The target is a barrier-to-autointegration factor-like protein from Araneoidea.

Target sequence: MPKVSQKYLDFMNSPIGDKDIDSIPGINEAMSKKLVAQGYDKAWVLLGQFLVLKKNKNSFLVWMKEFCGATNYGASLCYQCLSEWCDMYI

Starting nanobody, numbered sequentially along the chain: QVQLVESGGGLVQPGGSLRLSCAASGFTFSKFPMIWVRQAPGKGPEWIAYIGRRGNTLRDDSTKGRFTISRDNAKNTLYLQMTSLKPEDTALYYCARFNLEKPGSIYRGPGTQVTVSS

Co-folded model of the target and the binder:
């Protein structure tokens, strides 16, 4: 279902740095606006939330849907990206 | 040092199948996502399949499900199963790994040539 994208590869192939929230695969414009409105404007902020949820898939997917209206597809792609990023970098 | 060596390419008729292998050494294979890339002469590289350390896969829609990436961590080997091959699949195929010490760069092998022709 998820497809290879340059956005995904670009995120994976670098440190988190000061990347904007919309650099994370699976984050669309509507989700980004809701996240930014609540102070989640940088990728590292969302990574922090992912880590607070102990990288638990179900907890993160539910949180994403409730917090920023994520679709199943978007939340799952975001989870996979953050999980794989953490496996490489932390 | 990181080494990646591809094999399994060759000349195949349209509609045929090939299984490519990538033998990895010099790093803990199971801790890294792996990627298959292809490059035809005169064209840029095309990222065709990705597999995470836990087996989650991503693939390029242009192959329309004809290519399947897999890994065997016990054998330090990455695979690409190609079916229903077409002339436009003719390319040099290589596996790749992200280079964590130089972000934005990759380690890759020399590649294995796949030629689809009558």

All structures and outcomes described here come from computation, not experiment.

## R59W

R59W, in the binder's CDR2, ranks better than the starting design. Arg59 forms a main-chain hydrogen bond with target Val4. Trp59 keeps this bond, also pairs with the backbone of target Pro2 and rests against Met1. The gain probably reflects this longer hold on the target's N terminus, where an indole ring suits the nonpolar methionine. The variant becomes the parent.

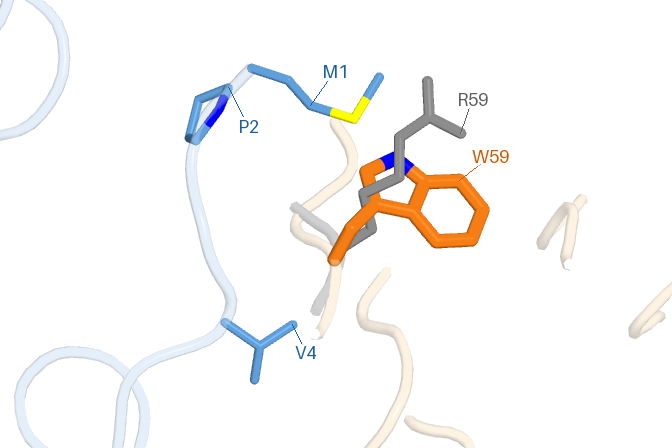
R59W beside target Met1, Pro2 and Val4, with the old side chain gray, the new one orange and target residues blue. In every panel, a dashed line is a polar contact in that particular model; the text follows the consensus of the predictions, so the two can differ.

## T57L

T57L leaves the ranking essentially unchanged. Binder Thr57 only grazes target Pro2, and leucine adds just a marginal contact with Gln80, so the larger side chain seems to find little to bury. Binder Arg53 gains a hydrogen bond to the backbone of target Asp87, without evident benefit. The parent is kept.

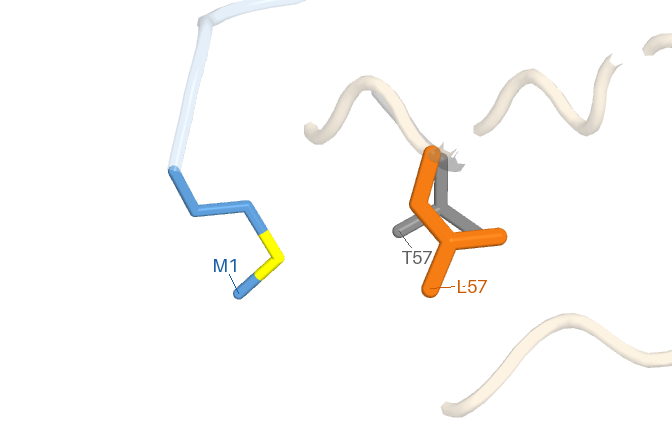
T57L, shown with target Met1.

## F98H

With F98H in CDR3, the variant ranks far worse. Binder Phe98 sits against target Leu9, Met12, Asn13 and Met88, a largely nonpolar patch. The variant cannot be placed reliably on the target, but the smaller, more polar histidine is plausibly a poor match for this surface.

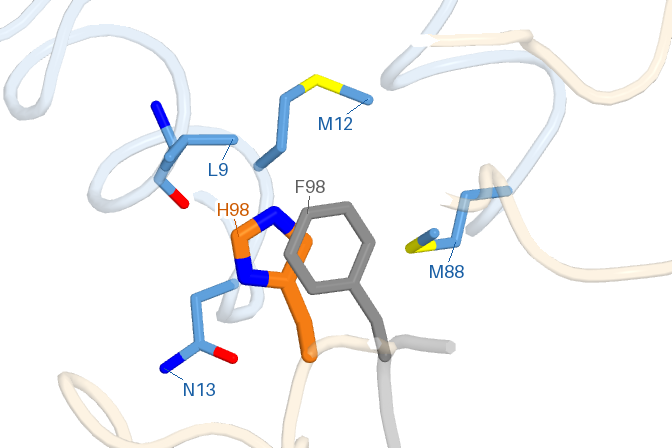
F98H among target Leu9, Met12, Asn13 and Met88.

## L58V

L58V ranks worse than the parent. Binder Leu58 lies against target Pro2, Val4 and Tyr8. Valine is also hydrophobic, but it is shorter and branches next to the backbone, so it may fill this space less well. The variant's binding mode is too uncertain to confirm this.

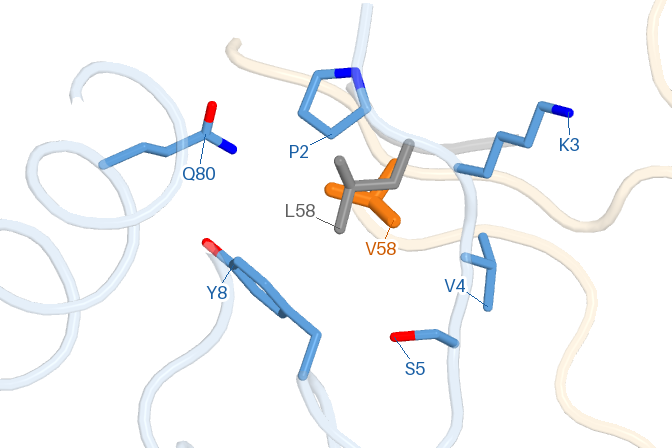
L58V with target Pro2 to Ser5, Tyr8 and Gln80.

## I106N

The CDR3 mutation I106N ranks far worse. Binder Ile106 merely brushes target Asn13, and the variant has no dependable modelled complex, so contacts do not explain the loss. One possibility is that a hydrophobic residue here supports the shape of the loop.

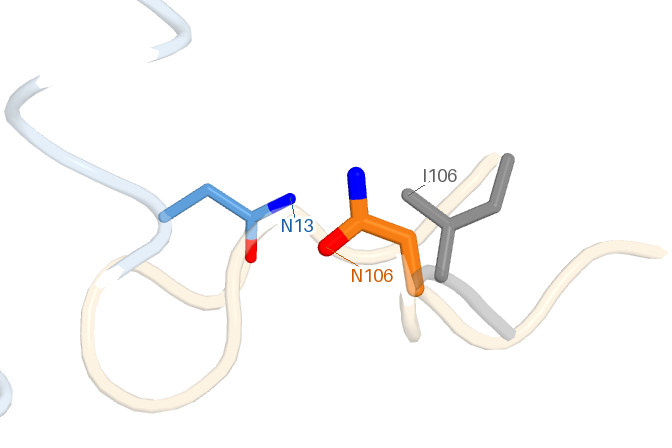
I106N near target Asn13, with the variant superposed on the parent's pose.

## G52F/F98V

Together, G52F/F98V rank far worse, and no convincing placement emerges. Binder Gly52 lies at the edge of contact with target Glu84, where a phenyl ring might crowd the interface. Valine at 98 probably cannot span the target patch from Leu9 to Met88 as phenylalanine does. Either mutation, or both, could be responsible.

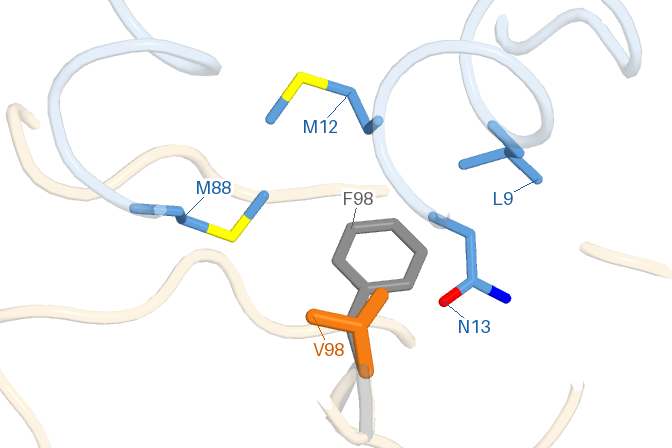
F98V with target Leu9, Met12, Asn13 and Met88, the variant overlaid on the parent's pose.

## I106F

I106F ranks far better and joins R59W in the parent. Like isoleucine, Phe106 only skims target Asn13. The contact changes lie elsewhere: binder Lys64 meets target Met1, and the backbone of binder Gly104 gains a hydrogen bond to Asn13. Taken with the asparagine result, this suggests that a large hydrophobic side chain acts indirectly, perhaps by settling CDR3 into a suitable conformation.

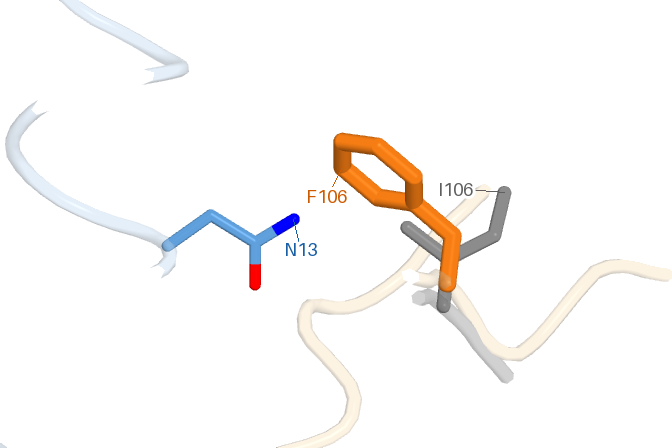
I106F beside target Asn13.

## N56L

The N56L variant ranks worse. Binder Asn56 contacts target Gln80, whereas leucine reaches both Gln80 and Glu84, and binder Tyr50 loses its packing against Glu84. A purely nonpolar side chain may suit these polar neighbors poorly while also disturbing an existing contact.

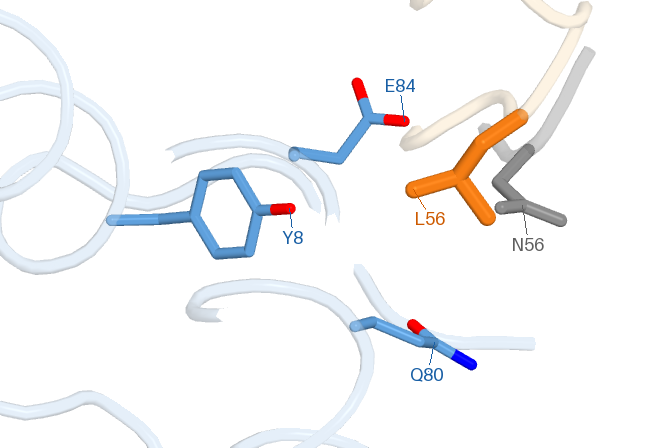
N56L with target Tyr8, Gln80 and Glu84.

## N56T/L58D

N56T/L58D ranks far worse than the parent. No reliable complex is predicted, so the new contacts are unknown. Aspartate puts a charge where binder Leu58 meets target Pro2, Val4 and Tyr8, which is likely to be costly. Its effect cannot be separated from that of replacing binder Asn56 next to target Gln80.

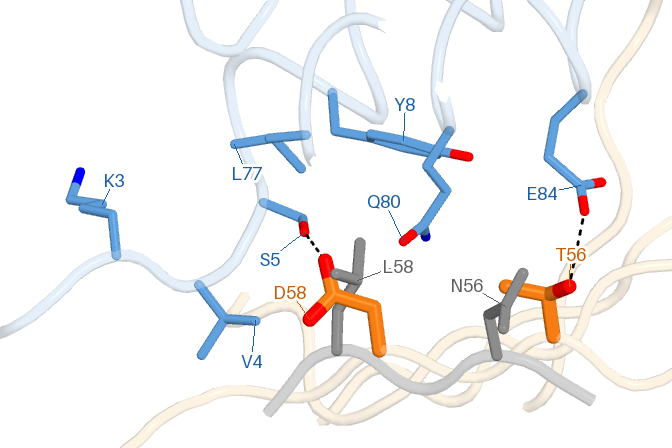
N56T/L58D with target residues including Val4, Tyr8, Gln80 and Glu84.

## P33F

In CDR1, P33F ranks far worse. Binder Pro33 rests on target Met88, and the variant's position on the target is unresolved. Phenylalanine may be too bulky for this spot, or the loop may depend on proline's constrained backbone.

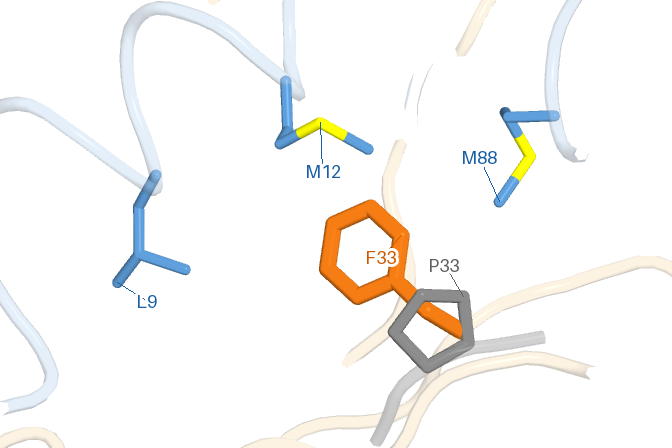
P33F near target Leu9, Met12 and Met88.

## L58V/W59R

Combining L58V with the reversion W59R gives a variant that ranks far worse. Binder Val58 keeps target Tyr8 but exchanges Pro2 and Val4 for Ser5. Arg59 only grazes Ser5, lacking tryptophan's Met1 contact and its backbone pairing with Pro2 and Val4.

Binder Trp47 also shifts from target Val4 to Ser5, while binder Tyr50 and Lys64 lose target Leu9 and Met1, respectively. A new salt bridge from binder Asp60 to target Lys3 does not compensate. The target's N terminus appears to slip out of register, and the earlier single mutations suggest that both changes contribute.

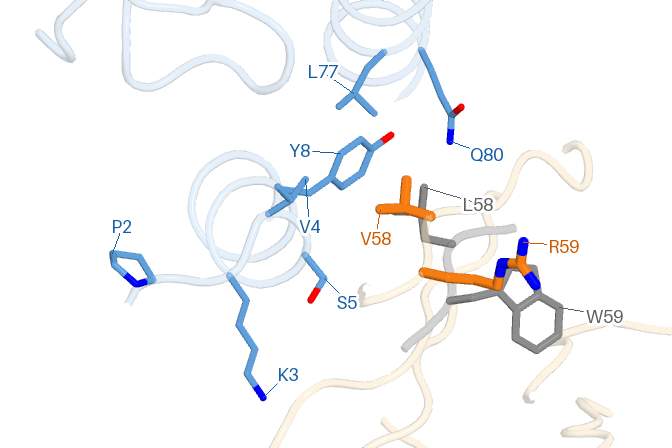
L58V/W59R with target residues including Pro2 to Ser5 and Tyr8.

## T57L with Phe106 present

On the parent carrying R59W/I106F, T57L again ranks about the same. Leucine keeps threonine's faint contact with target Pro2 and just reaches Gln80, while binder Gly104 loses a hydrogen bond to target Asn13. The mutation is not adopted here.

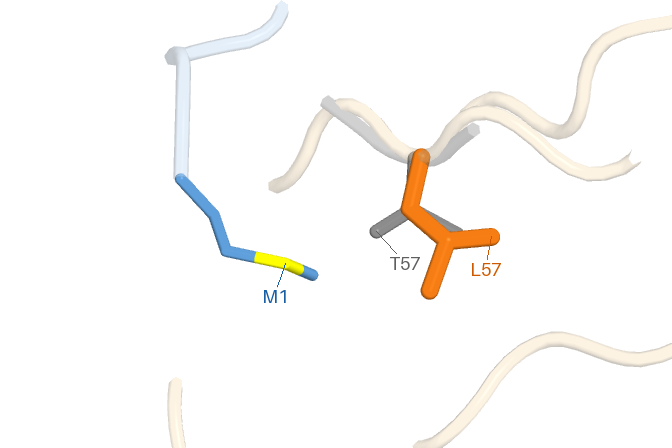
T57L, drawn with target Met1.

## F98Q

F98Q ranks far worse and yields no trustworthy binding mode. Glutamine offers a flexible, polar amide where the phenyl ring covers target Leu9, Met12, Asn13 and Met88. As with histidine, the result points to a need for a broad nonpolar surface at this binder position.

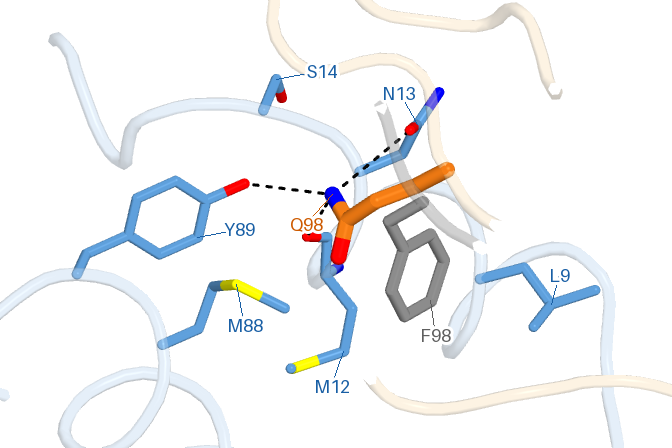
F98Q with target Leu9, Met12, Asn13, Ser14, Met88 and Tyr89.

## N56S

N56S ranks level with the parent, which is retained. Serine preserves asparagine's contact with target Gln80 and adds a hydrogen bond to Glu84. Such a bond may bring little net gain when it replaces bonds to water.

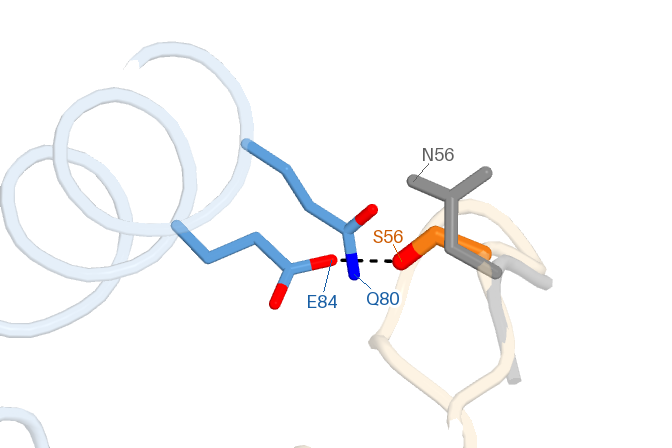
N56S beside target Gln80 and Glu84.

## R54P

The ranking is far worse with R54P. Binder Arg54 forms a salt bridge with target Asp87, whereas Pro54 makes no consistent contact. Binder Arg53 takes over the bridge, and binder Lys64 loses target Met1. Because the substitute bridge does not rescue the variant, its geometry may be poorer, or proline may distort CDR2.

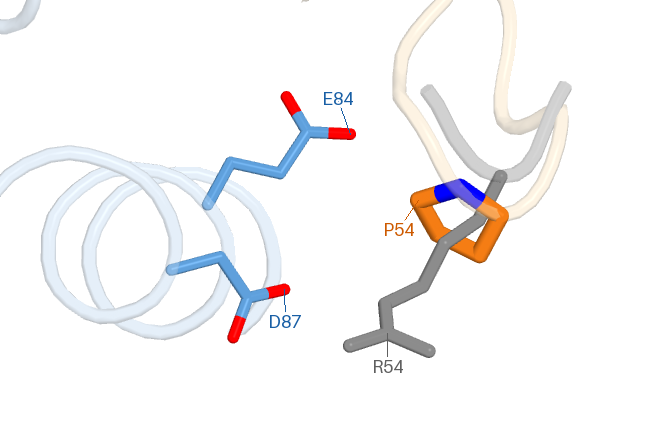
R54P with target Glu84 and Asp87.

## N56Y/T57L

N56Y/T57L ranks better, and both mutations enter the parent. Where binder Asn56 meets only target Gln80, Tyr56 lies against Tyr8, Gln80 and Glu84. Leu57, like threonine, hardly reaches target Pro2, and binder Leu58 gains contact with target Lys3.

T57L alone is neutral on the same parent, so tyrosine is the likely source of the gain, although cooperation is not excluded. Its ring and hydroxyl may suit this mixed aromatic and polar surface in a way that leucine at 56 does not.

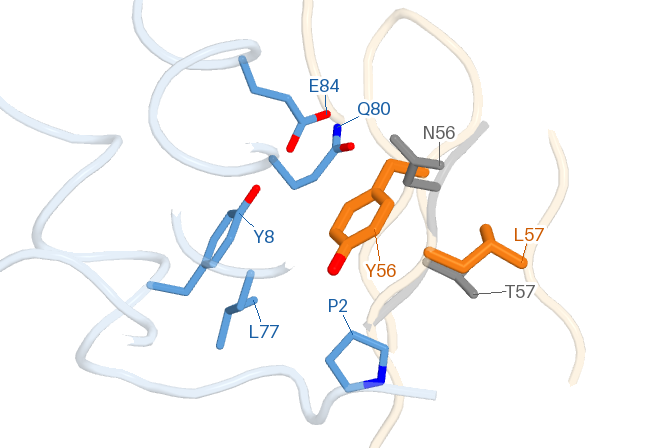
N56Y/T57L with target Pro2, Tyr8, Leu77, Gln80 and Glu84.

## L100W

L100W ranks worse and is not kept. Binder Leu100 contacts target Met88 and Tyr89, but tryptophan retains only Met88. The larger, rigid ring probably cannot settle against both.

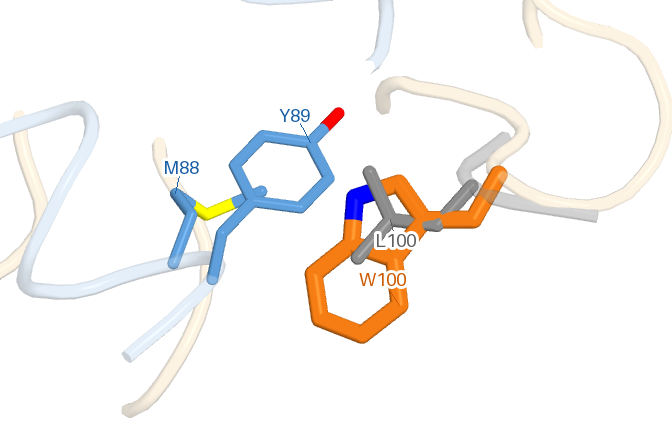
L100W beside target Met88 and Tyr89.

## Overall design and target preferences

The best design carries N56Y/T57L/R59W/I106F and ranks far better than the start, although its interface is predicted with only moderate confidence.

Its sequence: QVQLVESGGGLVQPGGSLRLSCAASGFTFSKFPMIWVRQAPGKGPEWIAYIGRRGYLLWDDSTKGRFTISRDNAKNTLYLQMTSLKPEDTALYYCARFNLEKPGSFYRGPGTQVTVSS

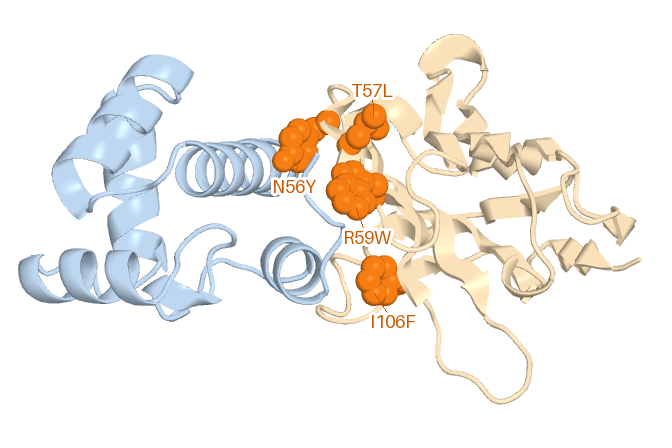
The whole final complex, with the target pale blue, the binder pale orange and side chains that differ from the start as orange spheres.

The predictions favor a binder that holds the target's N terminus while covering the nonpolar surface of its helices. In CDR2, this means leucine at 58 against target Pro2, Val4 and Tyr8, and tryptophan at 59 for Met1 contact and backbone pairing. Tyrosine is favored at 56, as is arginine at 54 opposite target Asp87. Binder Trp47 and Tyr50 add packing and hydrogen bonds to target Gln6 and Glu84, respectively, but neither is tested by mutation.

Around target Met88, the predictions favor the binder's compact Pro33, nonpolar aromatic Phe98 and medium-sized Leu100. Phenylalanine is also preferred at binder position 106, despite little direct contact, while 57 accepts either threonine or leucine. Changes expected to weaken binding are polar residues at 98 or 106, bulky rings at 33 or 100, a shorter side chain at 58, leucine at 56 and proline at 54.